# Reshaping an antibody interface with a muconolactone isomerase domain

The starting design is an antibody Fv that sits mainly against helices of its target, a muconolactone isomerase domain-containing protein from *Candidatus* Methanomassiliicoccus intestinalis. All structures are predicted, and each effect reflects a computed assessment of the interface rather than a measurement.

Target sequence: MKFLALMKINNDGIGNNDEENRKILTEKIIPGLKILESWEADGKLEGGLFHGQRSAVLIVEAESLDELDGMMETLHLNGAFDADIIELQPISDALAKDEEVLKTLDSSDA

Starting design: VH: QVQLQQSGAELVRPGTSVKVSCKASGYTFTFFGYEWIKQRPGQGLEWIGVIEPVIGNTNYNEKFRVKATLTADKSSSTAYMQLSSLTSDDSAVYFCARAPLHYWGQGTLVTVSA VL: DIVMTQAAPSVPVTPGESVSISCRSSKSLKRGGGDNYLFWFLQRPGQSPQVLIYRDTKRASGVPDRFSGSGSGTAFTLRISRVEAEDVGVYYCMQKLDSPRTFGSGTRLEIK

In silico complex, binder last:
Amino acid sequence: MKFLALMKINNDGIGNNDEENRKILTEKIIPGLKILESWEADGKLEGGLFHGQRSAVLIVEAESLDELDGMMETLHLNGAFDADIIELQPISDALAKDEEVLKTLDSSDA
Amino acid sequence: QVQLQQSGAELVRPGTSVKVSCKASGYTFTFFGYEWIKQRPGQGLEWIGVIEPVIGNTNYNEKFRVKATLTADKSSSTAYMQLSSLTSDDSAVYFCARAPLHYWGQGTLVTVSA
Amino acid sequence: DIVMTQAAPSVPVTPGESVSISCRSSKSLKRGGGDNYLFWFLQRPGQSPQVLIYRDTKRASGVPDRFSGSGSGTAFTLRISRVEAEDVGVYYCMQKLDSPRTFGSGTRLEIK
Repeated sequence: MKFLALMKINNDGIGNNDEENRKILTEKIIPGLKILESWEADGKLEGGLFHGQRSAVLIVEAESLDELDGMMETLHLNGAFDADIIELQPISDALAKDEEVLKTLDSSDA
Repeated sequence: QVQLQQSGAELVRPGTSVKVSCKASGYTFTFFGYEWIKQRPGQGLEWIGVIEPVIGNTNYNEKFRVKATLTADKSSSTAYMQLSSLTSDDSAVYFCARAPLHYWGQGTLVTVSA
Repeated sequence: DIVMTQAAPSVPVTPGESVSISCRSSKSLKRGGGDNYLFWFLQRPGQSPQVLIYRDTKRASGVPDRFSGSGSGTAFTLRISRVEAEDVGVYYCMQKLDSPRTFGSGTRLEIK
């Protein structure tokens, strides 16, 4: 199954000065990006980060929402992003549904 | 098929260390964290901590922060827990599980005996 | 640490009947308006724990629909309808909202 993960930086990812920003980068952001890079290299996800803001869009292959929750919890150990998760259906399934709807609409006339 | 295979039972003396292994198969090891849970005989469950294997980040229950050390080896798809300075209170079955605790190993009995 | 309380150490049941197992948390298990981070496990004699319910109400893969979870505030319930012999064991609730993860003390399901 495919899932969309919309990731946005949270307050723990934002510092008030250079010292705080250095700590956030080394303890949270870079570790999280290294994990994402590894998962991308292994073909588990596709996507990228937005230019000019700390947000990411990922398409993740997982067998279930439960598996995806496990992956997102792994990223949360590094602490800088919140994620919204949206299950995606295949385009072919959406097409098949609408073809069935069309048949129903066409067969209702005499 | 997701599988977590733990190393066999250990009989050890007080004051020594033991290292328990948890070998993953049937999926990509690096996609998940690995959690460790203690169960003393006839008792409930205690969460020890979790490790993610990409860079080795850990989060420990403070109760176990000195007692347990979690590591992971990507090349062998194996998570490890080392228990140090063993006492009789450490005698228990130890489980590994893939986060978020949906797949569990079979458990490893550690017995600390003088 | 979030304290998880299972007040009943055991619950007797006659096969084919329904039973409920209760759990309470010391604080809300929601983050924002989302799901409760509450899990239910069964440990059968001599076996590893098995997840039954995740996120308060969602059945894990392969778990029969006679198992259901529900929650309100800090009170959570696992309901087992048409109890079978294979359902014997200890049932644990667990929270994953905060570190450390914490378990209830367990409720043993007993036949008769």

Numbering runs sequentially along each chain. Binder residues are marked VH or VL, and unmarked residues belong to the target.

VH Phe31 rests against Trp39, Asp42 and Lys44, while VH Phe32 covers Glu67, Gly70 and Met71. The second VH loop meets Pro31, Lys34, Ile35 and Leu77, and VH Pro100, in the third, lies over Gly70 and Glu73. VL Lys96 and VL Arg101 form salt bridges with Glu73.

## Round 1

Mutating VH phenylalanine 31 to tyrosine, VH glycine 33 to alanine and VL glycine 33 to asparagine is predicted to be beneficial, and this design becomes the incumbent. VH Tyr31 keeps the aromatic packing, reaches Met71 and hydrogen bonds to Asp42, a natural partner for its hydroxyl. VH Ala33 adds packing against Thr74 to an existing backbone hydrogen bond, while VL Asn33 only grazes Asp82 through Asp84. Their separate contributions are unresolved.

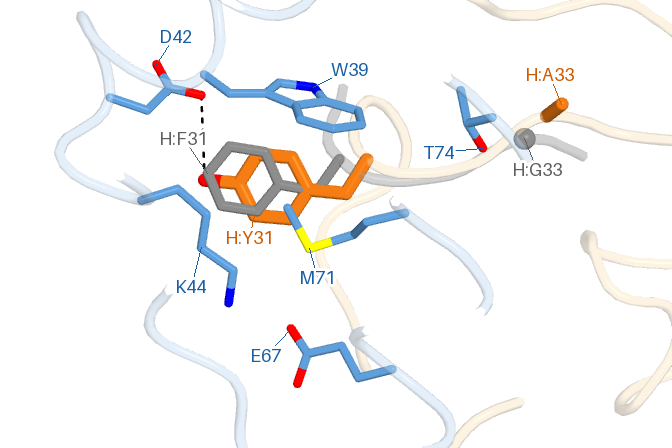
VH phenylalanine 31 to tyrosine and VH glycine 33 to alanine near Trp39, Asp42 and Thr74, with old side chains gray, new ones orange and target residues blue. The close-ups each come from a single predicted structure, whose polar contacts are dashed; only those that persist from model to model count as bonds in the text.

## Round 2

With VL glycine 32 to serine and VL tyrosine 37 to tryptophan, the design ranks better, and both mutations are kept. The larger ring reaches Glu73, where the tyrosine had no stable contact, and VL Arg55 gains a salt bridge to Asp69. VL Ser32 merely brushes Asp82, as the glycine did.

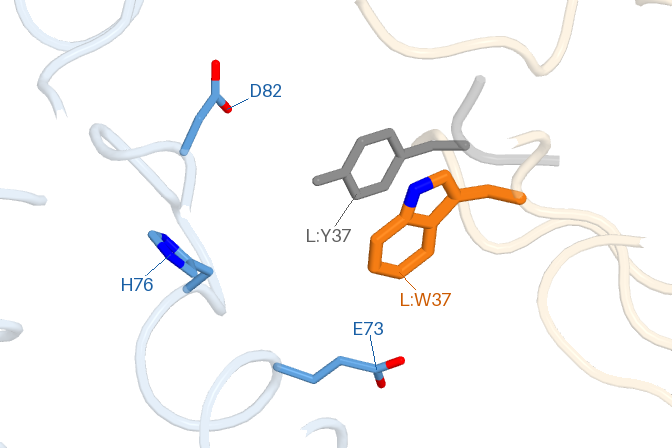
VL tyrosine 37 to tryptophan, with Glu73, His76 and Asp82.

## Round 3

VH isoleucine 55 to leucine with VL arginine 101 to lysine ranks worse, so the incumbent stands. The leucine adds Ile35 to its contacts with Pro31 and Lys34. The lysine pairs with Glu73, which the arginine no longer steadily contacts in the incumbent, but VL Trp37 loses its packing there. These contacts do not clearly explain the decline.

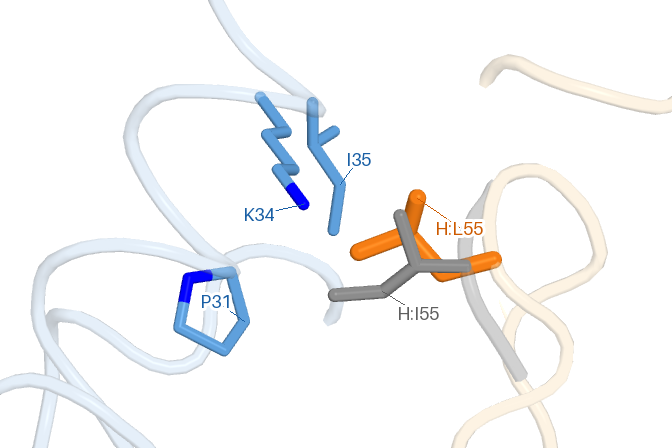
VH isoleucine 55 to leucine, with Pro31, Lys34 and Ile35.

## Round 4

Together, VH tyrosine 31 to valine, VH glutamate 52 to leucine and VH alanine 99 to histidine are predicted to be strongly deleterious and are discarded. The valine loses Asp42 entirely. Although the leucine adds Thr74 and the histidine reaches Glu73 and Leu77, VH Ala33 stops packing against Thr74. Both the missing tyrosine and crowding at VH position 99 may contribute.

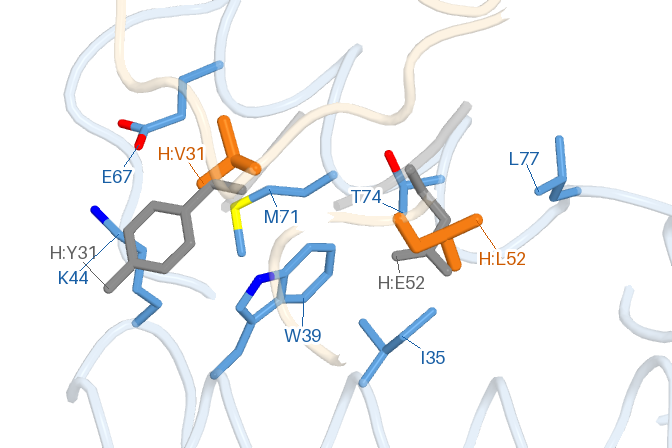
VH tyrosine 31 to valine and VH glutamate 52 to leucine, with Ile35, Trp39, Lys44 and Leu77.

## Round 5

The variant carrying VH tyrosine 31 to isoleucine and VL serine 32 to valine ranks far worse. Isoleucine touches Trp39, Lys44 and Met71, but its side chain cannot hydrogen bond to Asp42, suggesting that hydrophobic bulk alone is insufficient. VL Val32 also gives up the faint Asp82 contact.

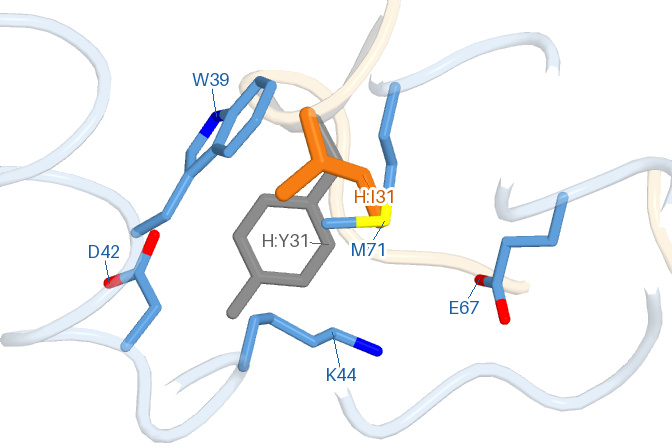
VH tyrosine 31 to isoleucine, with Trp39, Asp42, Lys44 and Met71.

## Round 6

Mutating VH tyrosine 31 to phenylalanine, VH threonine 58 to proline and VH proline 100 to threonine is predicted to be deleterious. Phenylalanine still lies against Asp42 but lacks the hydrogen bond. VH Pro58 loses a marginal contact with Asn78, and VH Thr100 trades Gly70 for Glu73. The retained ring may explain why this decline is milder than those with valine or isoleucine.

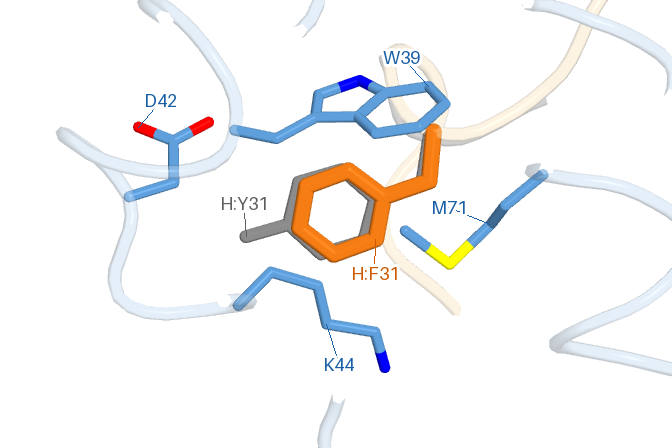
VH tyrosine 31 to phenylalanine, with Trp39, Asp42, Lys44 and Met71.

## Round 7

VH tyrosine 31 to alanine, VL serine 32 to isoleucine and VL lysine 58 to leucine together rank far worse. No reliable placement of the Fv emerges, so new contacts cannot be read. Removing the tyrosine is a plausible cause, since both original VL residues only skim the target.

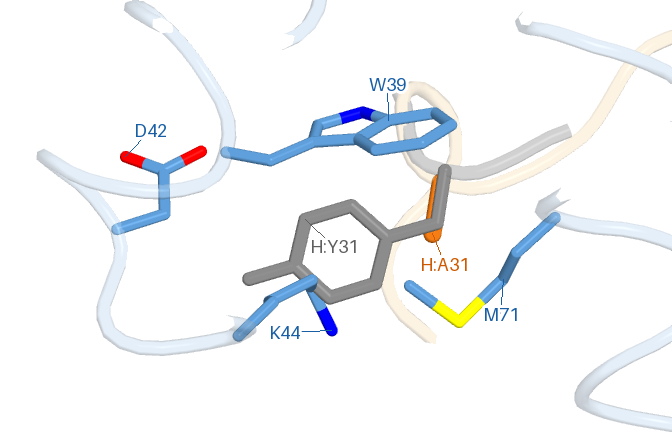
VH tyrosine 31 to alanine, with Trp39, Asp42, Lys44 and Met71.

## Round 8

For VH phenylalanine 32 to methionine, VH glutamate 52 to tyrosine and VL lysine 96 to arginine, the predicted effect is strongly deleterious. VH Met32 loses Met71, and VH Tyr52 leaves Ile35 and Leu77 for Thr74. VL Arg96 fails to keep the Glu73 salt bridge despite conserving the charge. The backbone hydrogen bond from VH Thr30 to Trp39 also disappears, suggesting a wider disturbance.

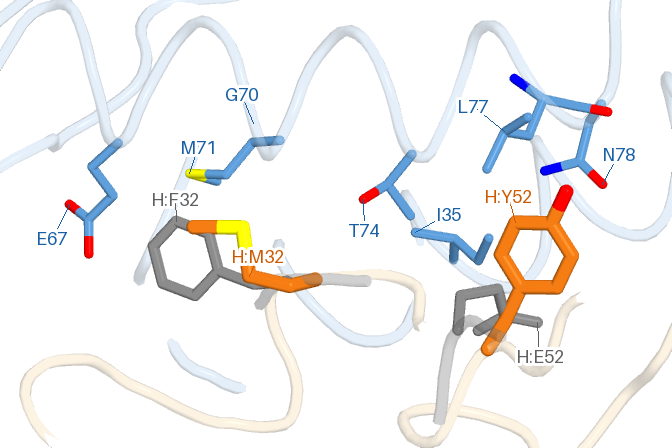
VH phenylalanine 32 to methionine and VH glutamate 52 to tyrosine, with Ile35, Met71, Thr74 and Leu77.

## Round 9

Combining VH isoleucine 55 to leucine, VH proline 100 to lysine and VL tyrosine 54 to arginine ranks far worse. The leucine again reaches Ile35, and the lysine forms a salt bridge with Asp69. However, VL Arg54, in the framework, loses the hydrogen bond to Asp66, VH Tyr31 loses Asp42, and VH Phe32 loses Met71. New charge pairs apparently cannot offset these losses.

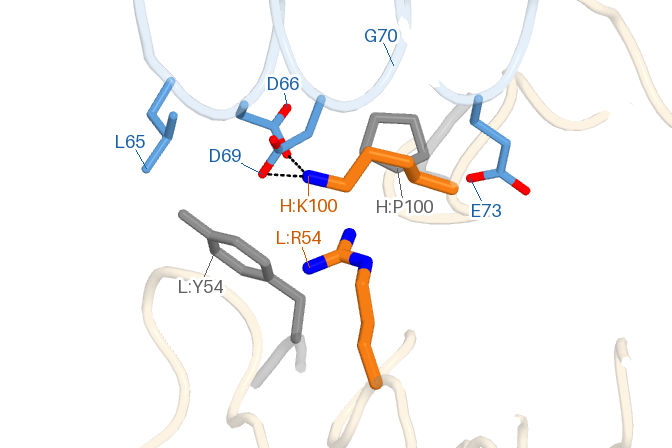
VH proline 100 to lysine and VL tyrosine 54 to arginine, with Asp66, Asp69 and Glu73.

## Round 10

VH tyrosine 31 to valine, VL serine 32 to alanine and VL alanine 60 to glycine are jointly predicted to be strongly deleterious. The valine abandons Trp39, Asp42 and Lys44 for Glu67, Met71 and Thr74, and its neighbours lose packing, as though the loop has slipped. Both VL mutations remove only glancing contacts.

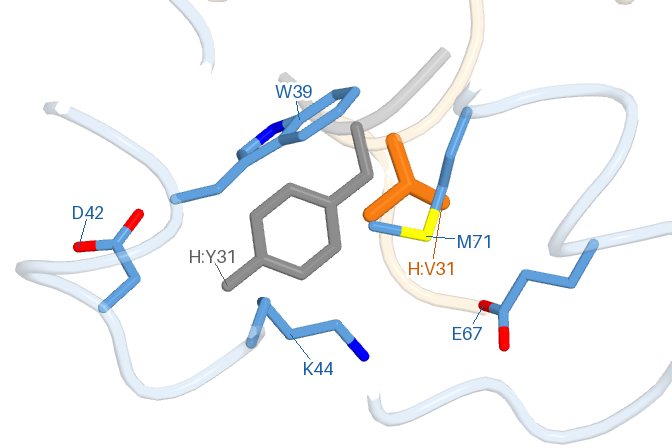
VH tyrosine 31 to valine, with Trp39, Asp42, Glu67 and Met71.

## Round 11

Pairing VH tyrosine 31 to valine with VH proline 100 to lysine ranks far worse, leaving the round 2 incumbent in place. The lysine forms salt bridges with Asp66 and Asp69, but the valine loses Trp39 and Asp42, and VH Phe32 loses Met71. Again, charge pairing seems a poor substitute for a well-seated first VH loop.

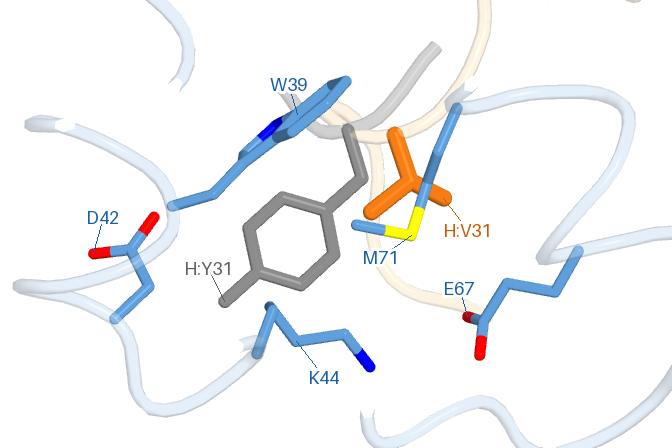
VH tyrosine 31 to valine, with Trp39, Asp42, Lys44 and Met71.

## Round 12

Mutating VH isoleucine 55 to leucine, VH proline 100 to glycine and VH histidine 102 to tyrosine is predicted to be beneficial, giving a new incumbent. The leucine adds Ile35. Glycine exchanges proline's packing against Asp69 and Gly70 for a backbone hydrogen bond to Glu73, perhaps helped by its flexibility and free amide. The tyrosine stays against Asp66 but hydrogen bonds to Asp69 instead. VH Ala99 settles against Gly70 and VL Lys96 against Glu73, which VL Trp37 leaves. No mutation can be credited alone.

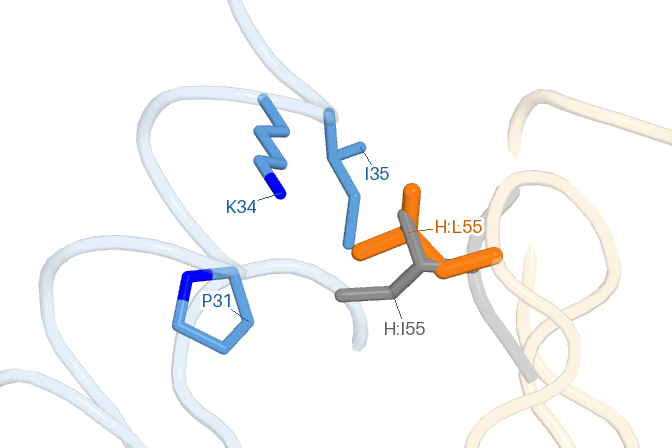
VH isoleucine 55 to leucine, with Pro31, Lys34 and Ile35.

## Round 13

VH valine 54 to isoleucine with VL aspartate 35 to glutamate is predicted to be neutral and is not retained. The isoleucine touches Ser38 instead of Ile35, and neither acid steadily contacts the target. VL Arg31 swaps its Asp82 salt bridge for a hydrogen bond to the Asn78 backbone. These exchanges may roughly cancel.

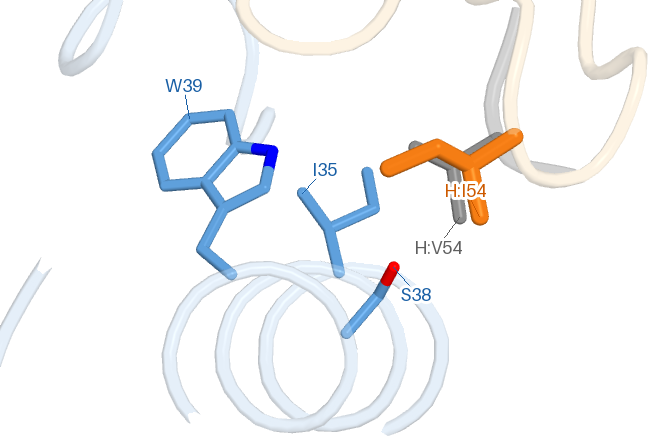
VH valine 54 to isoleucine, with Ile35, Ser38 and Trp39.

## Round 14

With VH glutamate 52 to leucine and VH alanine 99 to tyrosine, the design ranks far worse. The original residues touch Ile35 and Gly70 respectively, but the variant's placement is too uncertain to interpret. A large ring may not fit against the helix, although the leucine, also present in round 4, could equally be responsible.

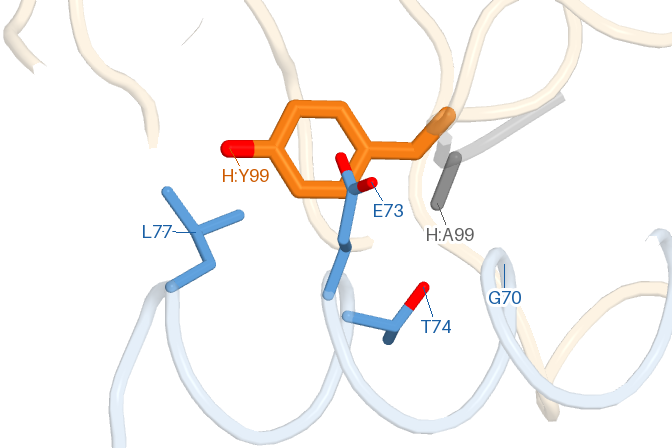
VH alanine 99 to tyrosine, with Gly70, Glu73, Thr74 and Leu77.

## Round 15

Mutating VH glycine 100 to proline, VH tyrosine 102 to histidine and VL asparagine 33 to glycine is predicted to be deleterious. Proline and histidine recover their earlier contacts but give up the hydrogen bonds to Glu73 and Asp69. VL Gly33 no longer brushes Asp82, and VL Arg31 loses its salt bridge there. The result supports the incumbent's three residues as a group.

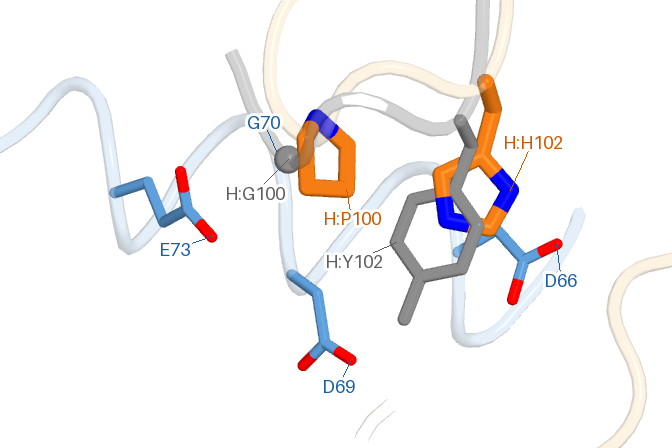
VH glycine 100 to proline and VH tyrosine 102 to histidine, with Asp66, Asp69, Gly70 and Glu73.

## What the predictions favor

The round 12 design is the best overall, ranking far better than the start with a confidently predicted interface. It carries the mutations of rounds 1, 2 and 12.

Final design: VH: QVQLQQSGAELVRPGTSVKVSCKASGYTFTYFAYEWIKQRPGQGLEWIGVIEPVLGNTNYNEKFRVKATLTADKSSSTAYMQLSSLTSDDSAVYFCARAGLYYWGQGTLVTVSA VL: DIVMTQAAPSVPVTPGESVSISCRSSKSLKRSNGDNWLFWFLQRPGQSPQVLIYRDTKRASGVPDRFSGSGSGTAFTLRISRVEAEDVGVYYCMQKLDSPRTFGSGTRLEIK

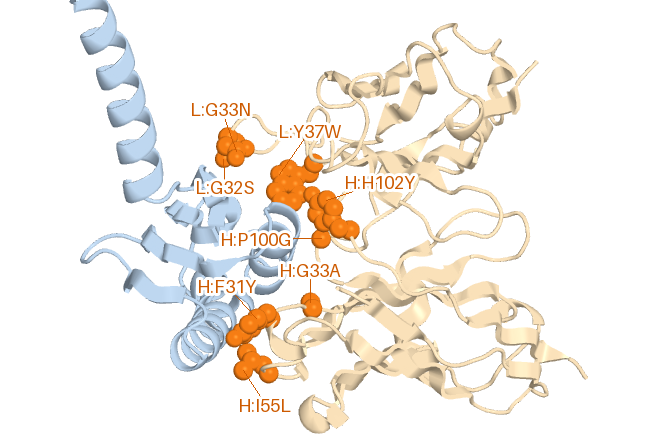
The final complex, with the target pale blue, the binder pale orange and side chains that differ from the start as orange spheres.

The predictions most consistently favor tyrosine at VH position 31, offering a ring for Trp39 and Lys44 and a hydroxyl for Asp42. Beside it, they favor an aromatic VH Phe32 over Met71 and a small VH Ala33 against Thr74. Aliphatic residues at VH positions 54 and 55 suit the patch around Pro31 and Ile35. Along the acidic helix, the favored arrangement has compact VH Ala99 and VH Gly100, VH Tyr102 hydrogen bonding to Asp69, and the positive VL Lys96 and VL Arg101 pairing with Glu73. VL Arg31 supplies a further positive charge for Asp82.

The predictions disfavor designs with an aliphatic residue at VH position 31, a bulky one at VH position 99, lysine at VH position 100, or leucine or tyrosine in place of VH Glu52. Each preference is inferred from combined mutations, but together they argue against gaining salt bridges at the expense of the first VH loop's packing.